Scientist: The target is a nitroreductase family deazaflavin-dependent oxidoreductase from Amycolatopsis: MIFLTTTGARTGKKHRVTLGALDIDGRLVVVASAMGSPKHPAWYHNLRHNPLVTVETEAETFEAEAVLPPDRDELFAAVVEREPGFADYQARTTRVLPVVELRRLDG

The starting antibody Fv, numbered sequentially along its heavy (H:) and light (L:) chains, is: VH: QVQLQESGPGLVAPSQSLSITCTVSGFSLTSYDVNWVRQPPGKGLEWLGMIKSRGKTSYNSALKSRLSISKDNSKSQVFLKMNSLHTDDTARYYCARADFFFMAYWGQGTTLTVSS VL: DIVLTQSPASLSASVGETVTITCRASGNVGESFAWYQQKQGKSPQLLVYSVDFLADGVPSRFSGSGSGTQYSLKINSLQPEDFGSYYCQHHEFRSVTFGGGTKLEIK

Predicted structure:
Amino acid sequence: MIFLTTTGARTGKKHRVTLGALDIDGRLVVVASAMGSPKHPAWYHNLRHNPLVTVETEAETFEAEAVLPPDRDELFAAVVEREPGFADYQARTTRVLPVVELRRLDG
Amino acid sequence: QVQLQESGPGLVAPSQSLSITCTVSGFSLTSYDVNWVRQPPGKGLEWLGMIKSRGKTSYNSALKSRLSISKDNSKSQVFLKMNSLHTDDTARYYCARADFFFMAYWGQGTTLTVSS
Amino acid sequence: DIVLTQSPASLSASVGETVTITCRASGNVGESFAWYQQKQGKSPQLLVYSVDFLADGVPSRFSGSGSGTQYSLKINSLQPEDFGSYYCQHHEFRSVTFGGGTKLEIK
């Protein structure tokens, strides 16, 4: 579990949201599931506009670049293997749940 | 269908221990976190603690010294233990499945009365 | 520790009215915030999660809003079944906190 801070696309204001995060072969991955809601969460729209995000874990806080990986389907399958509940969220909606990779920026 | 059901002793004397079992169905305890919440008669909700899908626990800091949460994934059971009961521990005790701390599924709750 | 203060503690309103319940946090809680409904003698039910996402089966007359330290739940066109108690919730990495509750009574 992490807190992700994105920048509001229209307002420039910071938005801090709670997300489940998974390490899949060294890649930090989150899913814009909104628990199967029919609309994408605001944080997903925000990072599409400004991909610079802040990631908080229990151990550390760091800057990251949010990336929409081309291997989304393979990553989502790996997410479901680890956390089967994401299949339930996908089943509750017709939207394809976006998968986002958070790539740590080293200064 | 996701279901949770609490079972407990109903009546317990002060200074004794409480043990409540939450039996779940329709989901795996390896995929979801379970929380414990209590509600004294006529009062609000008080979070007691949680056990994560991977087994880590967290507790309400005010009650931590008296609480223990554990589970048996193969039996689909979560256990709440509370020691050194007081009459103020009289409440309805709920277990709830959480998705990222958002408790979408609750048991019916079980009433504990702490009385001599 | 974050303290959640709900207001009003109780509220009477007529069917068809619009009501707003507020929750003030003692510090910035971001989008780690939810609302629950509890009808008399029943278990709580998740109503709104992540500030403004409706839980499954929740009618669109409910809406959540807010940011930082100030959050609101709005019920448009109040119905007899909306009567009960409402609780706000905040969470961090290892803790969950509920507000003290607001009792909504039908006039």
């Amino acid at each position: 579990m992490i807190f992700l801070t994105t920048t509001g696309a229209r307002t420039g204001k910071k938005h801090r949201v709670t997300l489940g995060a998974l390490d899949i072969d060294g890649r930090l991955v989150v899913v814009a599931s909104a628990m199967g809601s029919p609309k994408h969460p605001a944080w997903y729209h925000n990072l599409r506009h400004n991909p610079l995000v802040t990631v908080e874990t229990e151990a550390e806080t760091f800057e990251a670049e949010a990336v929409l990986p081309p291997d989304r389907d393979e990553l989502f399958a790996a997410v479901v293997e680890r956390e089967p509940g994401f299949a339930d969220y996908q089943a509750r909606t017709t939207r394809v749940l976006p998968v986002v990779e958070l790539r740590r920026l080293d200064g | 269908q996701v279901q949770l059901q609490e079972s407990g002793p109903g009546l317990v004397a002060p200074s004794q221990s409480l043990s409540i079992t939450c039996t779940v169905s329709g989901f795996s305890l390896t995929s979801y976190d379970v929380n414990w919440v209590r509600q004294p008669p006529g009062k609000g909700l008080e979070w007691l603690g949680m056990i994560k899908s991977r087994g880590k626990t967290s507790y309400n800091s005010a009650l931590k010294s008296r609480l223990s949460i554990s589970k048996d994934n193969s039996k689909s059971q979560v256990f709440l233990k509370m020691n050194s009961l007081h009459t103020d521990d009289t409440a309805r005790y709920y277990c709830a499945r959480a998705d990222f701390f958002f408790m979408a599924y609750w048991g019916q709750g079980t009433t504990l009365t702490v009385s001599s | 520790d974050i303290v959640l203060t709900q207001s009003p503690a109780s509220l009477s309103a007529s069917v068809g009215e619009t009501v707003t319940i507020t929750c003030r946090a003692s510090g910035n809680v971001g989008e780690s915030f939810a609302w629950y409904q509890q009808k008399q003698g029943k278990s709580p039910q998740l109503l709104v999660y992540s500030v403004d996402f409706l839980a499954d089966g929740v009618p669109s007359r409910f809406s959540g809003s807010g940011s930082g330290t100030q959050y609101s739940l709005k019920i448009n066109s109040l119905q007899p079944e909306d009567f009960g108690s409402y609780y706000c919730q905040h969470h961090e990495f290892r803790s969950v906190t509920f507000g003290g509750g607001t009792k909504l009574e039908i006039k």

Colleague: Every structure and binding outcome here comes from computation, not measurement.

Scientist: Is binding lost with L:G30D?

Colleague: Yes, predicted binding declines sharply. This CDR-L1 glycine only grazes the target's R16, and with aspartate no reliable complex emerges. Perhaps the loop needs glycine's small size or flexibility.

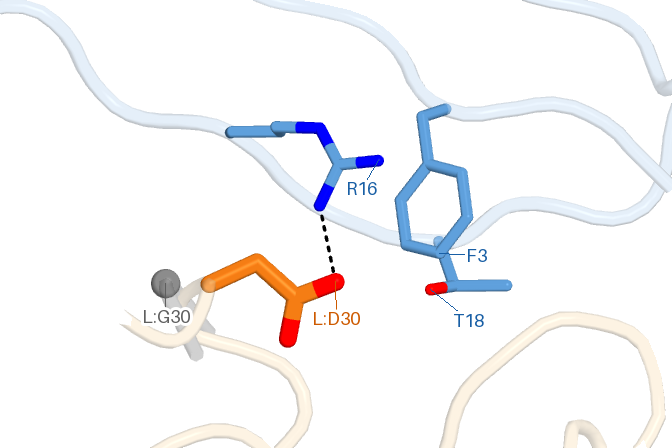
L:G30D near F3, R16 and T18, with the old side chain gray, the new one orange and target residues blue. Dashes in these pictures mark polar contacts in a single prediction; a bond that most other predictions lack is treated as absent in the text.

Scientist: What happens to binding when the binder carries L:F93Q?

Colleague: It is predicted to deteriorate badly. The CDR-L3 phenylalanine rests against the target's M1, I2, F3, T57 and E58. Polar glutamine probably cannot cover that partly hydrophobic patch, and the docking becomes uncertain.

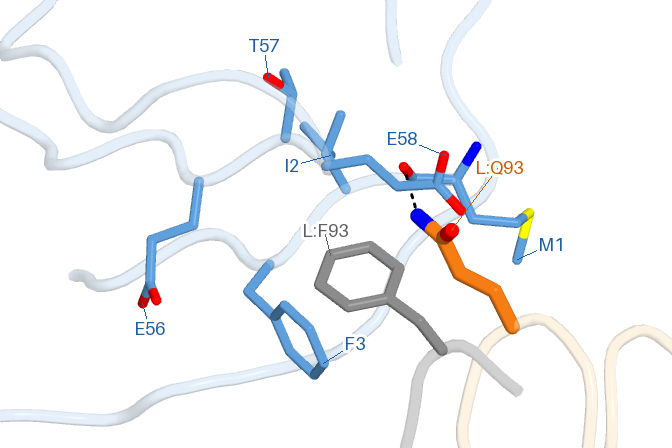
L:F93Q with target M1, I2, F3 and E56 to E58.

Scientist: I'm thinking about L:R94Y. Worth it?

Colleague: Probably not; binding is predicted to fall. A CDR-L3 salt bridge to the target's E58 becomes a hydrogen bond and packing, apparently a poor trade here. H:R54 also ends up near the like-charged target R82.

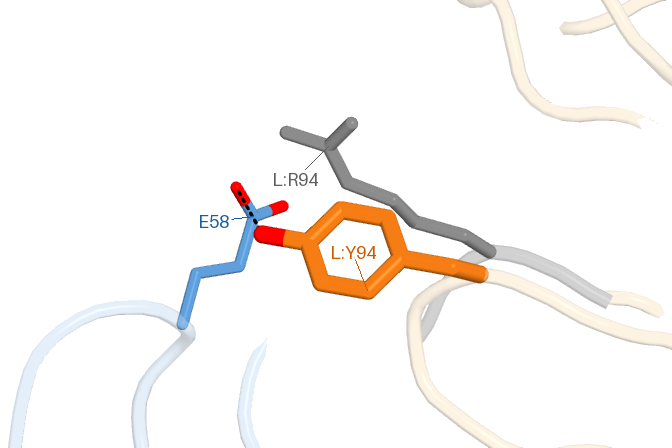
L:R94Y beside target E58.

Scientist: Is L:V96R enhancing, neutral or detrimental for affinity?

Colleague: Strongly detrimental in the prediction, with no dependable binding mode. This CDR-L3 valine has no stable contact with the target, so contacts don't explain it.

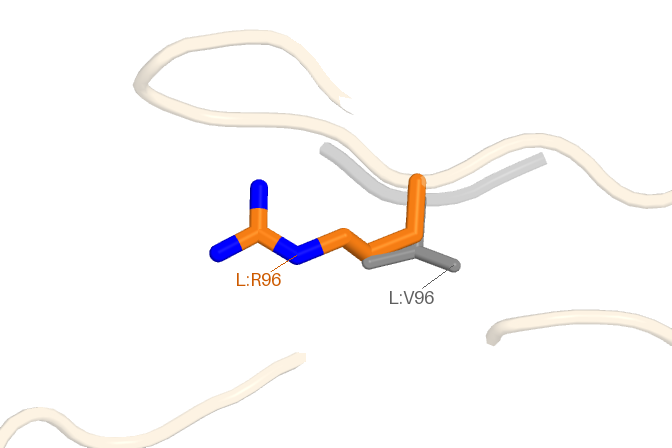
L:V96R, with no target residue close enough to draw.

Scientist: Does L:Y49V cost binding?

Colleague: Yes, a large decline is predicted, and the complex no longer settles. This framework tyrosine hydrogen-bonds to the backbone of target A34 and leans on M35. Valine lacks both the hydroxyl and the reach, which likely matters.

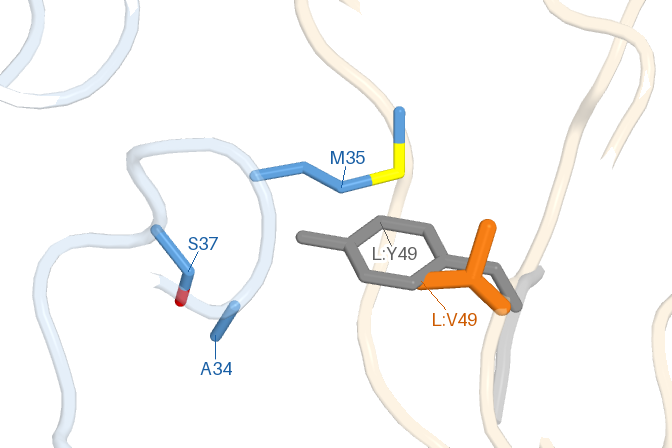
L:Y49V with target A34, M35 and S37.

Scientist: What happens with H:S31N?

Colleague: Predicted binding stays about level. The CDR-H1 serine just brushes the target's P84, and asparagine sits against it more fully, to no clear benefit. The starting design remains the template.

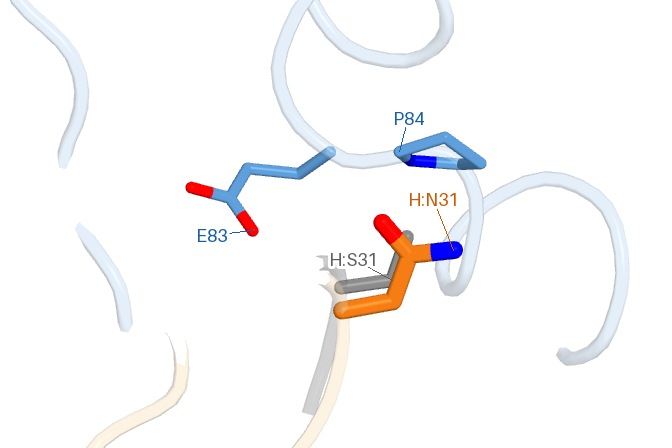
H:S31N near target E83 and P84.

Scientist: Is L:E31H worth making?

Colleague: Probably not; weaker binding is expected. Histidine keeps this CDR-L1 position's backbone hydrogen bond with target R16 and its contact with V17, but only touches H15, where glutamate made a hydrogen bond. H:R54 again approaches R82. An acid may suit the surroundings better.

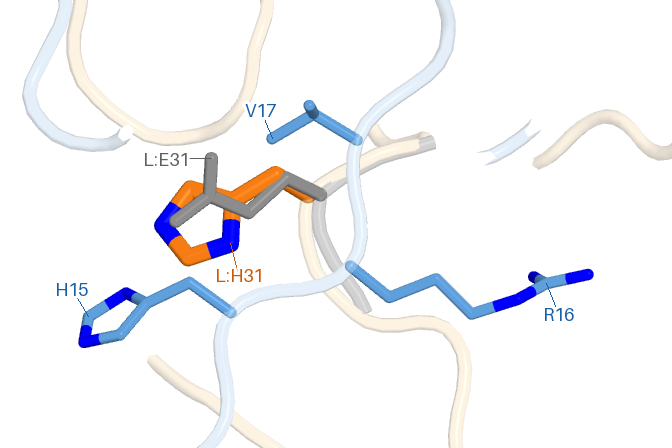
L:E31H with target H15, R16 and V17.

Scientist: How would you classify H:F100D, L:E92Y and L:V96R together?

Colleague: Enhancing, by prediction, so this mutant becomes the template. In CDR-H3, H:F100 lay against the target's G20, M35, F86 and Y89. Aspartate still touches M35 and Y89, and hydrogen-bonds to S33 and the backbone of A34 and M35, while its own backbone bonds to Y89. That loop evidently offers polar partners to a small acid.

In CDR-L3, L:Y92 keeps the contact with F3 and replaces a salt bridge to R16 with a hydrogen bond and packing. L:R96, harmful alone, still has no lasting target contact. Elsewhere, H:D99 pairs with R92 and H:S53 bonds to E83, while hydrogen bonds from H:D99 to Y89, L:E31 to H15 and L:H91 to T18 disappear. No single mutation can take the credit.

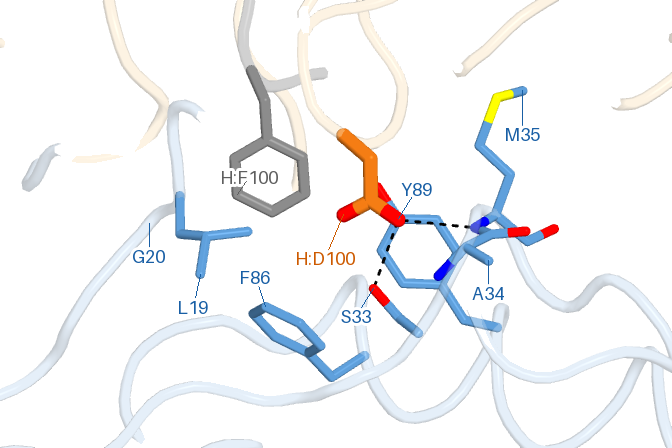
H:F100D among target L19, G20, S33 to M35, F86 and Y89.

Scientist: Is binding lost with L:R94Y on this template?

Colleague: No, a gain is predicted, and the mutation is carried forward. Arginine touched target M1 and formed a salt bridge with E58. Tyrosine keeps the M1 contact, while neighboring L:Y92 gains a hydrogen bond to E56. Since the same mutation hurt earlier, its value seems to depend on its surroundings, possibly that neighboring tyrosine.

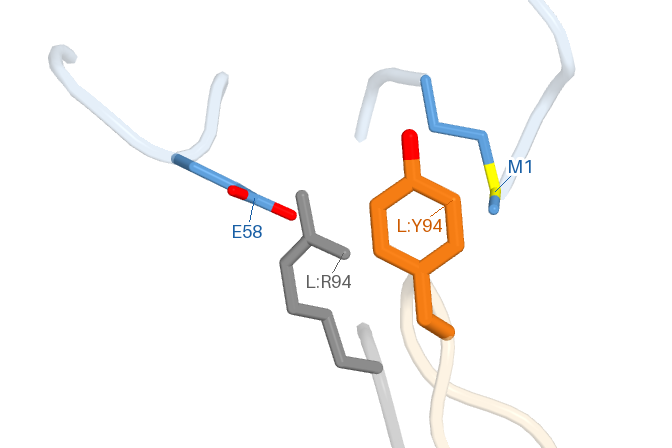
L:R94Y with target M1 and E58.

Scientist: What does L:S32N do to binding?

Colleague: Modelled binding deteriorates severely, leaving no trustworthy pose. The CDR-L1 serine hydrogen-bonds to the backbone of target T18. Asparagine may be too bulky for such a close approach.

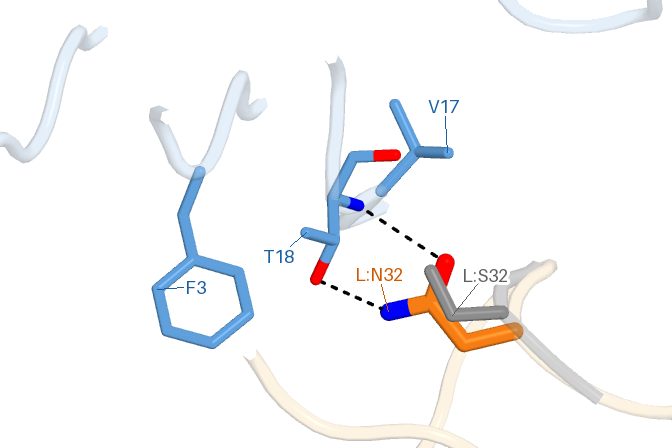
L:S32N near target F3, V17 and T18.

Scientist: Would H:D100E be worthwhile?

Colleague: Probably not; predicted binding drops. Glutamate keeps aspartate's contacts with target S33, M35 and Y89, so those don't explain it. Its extra length may nudge the interface: some contacts appear elsewhere, but L:L46 leaves M35 and the L:F93 backbone loses a hydrogen bond to T18.

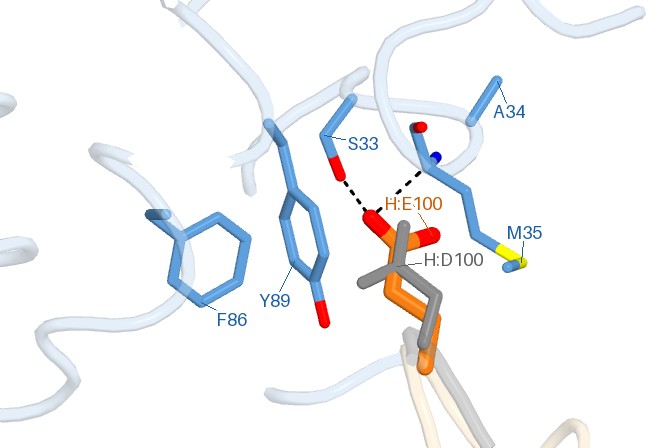
H:D100E with target S33 to M35, F86 and Y89.

Scientist: How does H:F101L classify?

Colleague: Computed affinity is enhanced, making this the new template. Leucine at this CDR-H3 position gives up phenylalanine's contact with target G20 but holds M1, T18 and L19. Meanwhile H:S31 meets P84 and L:Y49 settles against A34. A smaller hydrophobic group may let the surfaces fit better.

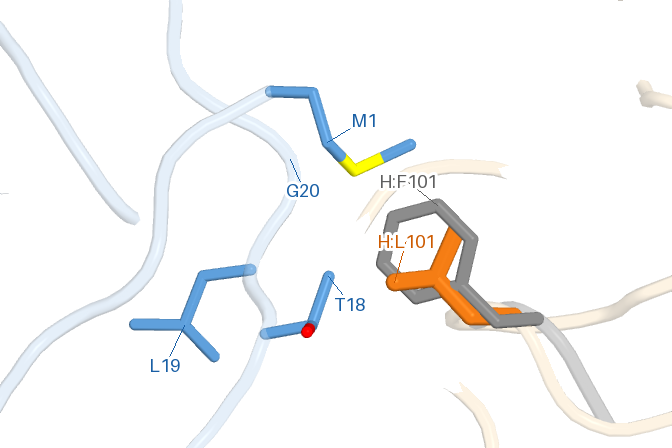
H:F101L with target M1, T18, L19 and G20.

Scientist: Is binding lost with H:S53D, H:D99L and H:L101I?

Colleague: Yes, heavily, according to the prediction, which finds no convincing complex. In CDR-H2, an acid replaces the serine that bonded to the target's acidic E83. H:D99L removes the salt bridge partner of R92, and H:L101I moves the side-chain branch at the contact with M1, T18 and L19. Any of these could be responsible.

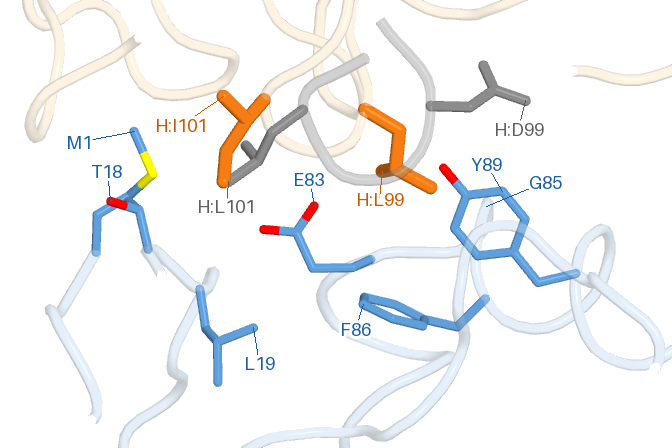
H:L101I and H:D99L with target M1, T18, L19, E83, G85, F86 and Y89.

Scientist: What happens when the binder carries L:F93Y?

Colleague: Binding is expected to weaken. The ring stays against target M1, I2, F3 and E56, and gains a hydrogen bond to the E56 backbone, but loses T57. Even one added polar group seems to fit this patch less well.

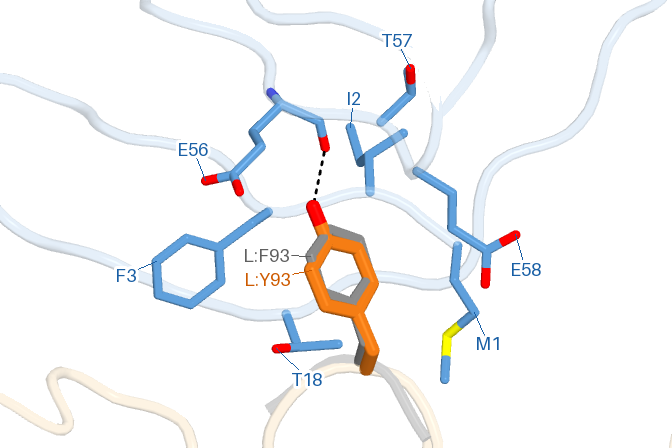
L:F93Y with target M1 to F3, T18 and E56 to E58.

Scientist: What about H:A104T, L:Y49R and L:Y92L? Worth it?

Colleague: Probably not; predicted binding falls steeply and the pose is unresolved. H:A104, in CDR-H3, only skims target M35, and threonine adds bulk there. The mutant also gives up L:Y49, which held A34 and M35, and L:Y92, which touched F3 and bonded to E56. Losing those tyrosines is a plausible cause, but the effects can't be separated.

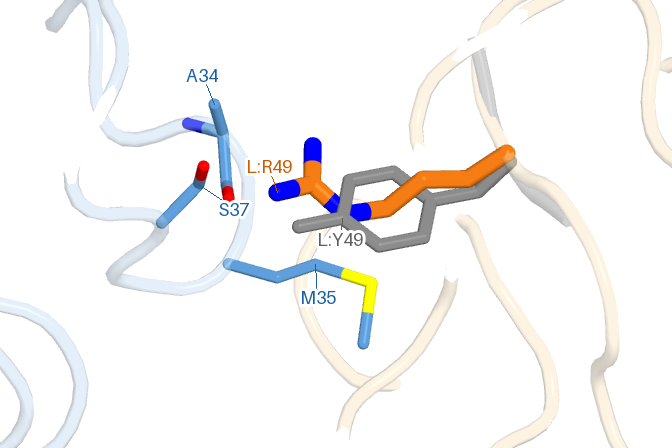
L:Y49R near target A34, M35 and S37, with the mutant laid onto the template's pose.

Scientist: How would you classify H:K52E, H:L101G and L:F93M?

Colleague: Very detrimental to predicted affinity, and the binder shifts position. In CDR-H2, glutamate contacts target M1, which lysine hardly reached. Glycine abandons leucine's hold on M1 and L19 and scarcely meets T18. Methionine touches F3 and R16 instead of the ring's broad patch, and H:Y32 loses its hydrogen bond to D88. Reduced hydrophobic coverage may be the problem, though no mutation is isolated.

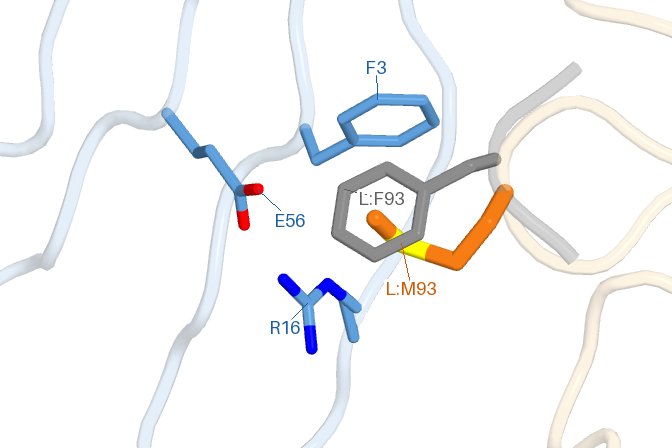
L:F93M with target F3, R16 and E56, with the template laid onto the mutant's pose.

Scientist: Does L:E31R cost binding?

Colleague: Yes, the predicted loss is large, with no credible docking. Glutamate now lies against target V17, A42 and W43, bonds to the W43 backbone and keeps its backbone pairing with R16. Arginine is longer and brings positive charge near R16. Together with the histidine result, that suggests a preference for the acid.

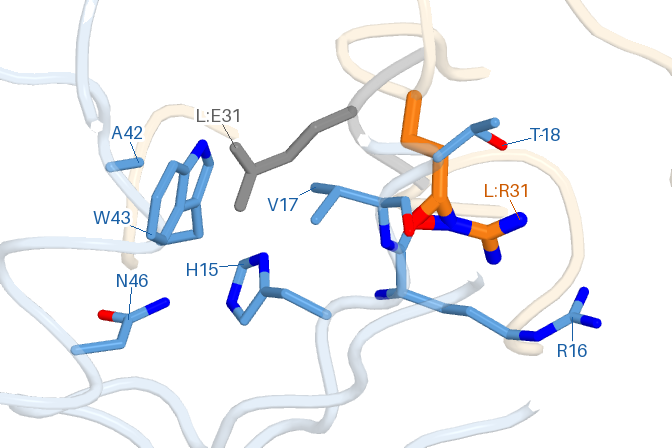
L:E31R with target H15 to T18, A42, W43 and N46.

Scientist: Which design comes out best overall?

Colleague: The template carrying H:F100D, H:F101L, L:E92Y, L:R94Y and L:V96R. Its interface is confidently modelled, and its predicted binding is far better than at the start.

Its sequence is: VH: QVQLQESGPGLVAPSQSLSITCTVSGFSLTSYDVNWVRQPPGKGLEWLGMIKSRGKTSYNSALKSRLSISKDNSKSQVFLKMNSLHTDDTARYYCARADDLFMAYWGQGTTLTVSS VL: DIVLTQSPASLSASVGETVTITCRASGNVGESFAWYQQKQGKSPQLLVYSVDFLADGVPSRFSGSGSGTQYSLKINSLQPEDFGSYYCQHHYFYSRTFGGGTKLEIK

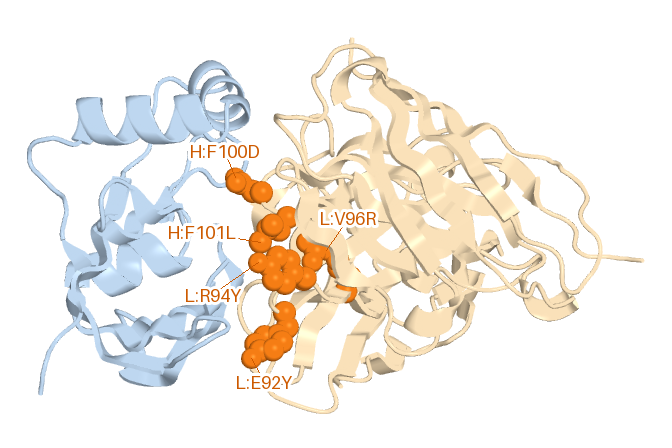
The final complex, with the target pale blue, the binder pale orange and side chains that differ from the start as orange spheres.

Scientist: So what does this target want from a binder?

Colleague: The predictions favor hydrophobic cover around its N-terminus: phenylalanine at L:93 over M1 to F3, and leucine at H:101 against M1, T18 and L19. At the S33 to M35 loop, they favor a short acid at H:100 and tyrosine at L:49, both reaching the target's backbone. Along R16 to T18, they favor keeping L:G30, L:E31 and L:S32.

The best design also has H:D99 paired with R92, H:S53 with E83 and L:Y92 with E56, though none is tested alone. Tyrosine at L:94 is favored only after the triple mutation, and arginine at L:96 is tolerated only in that company.

The predictions argue against polar groups at L:93, a longer acid at H:100, a small side chain at L:49, basic residues at L:31 and added bulk at L:30 or L:32.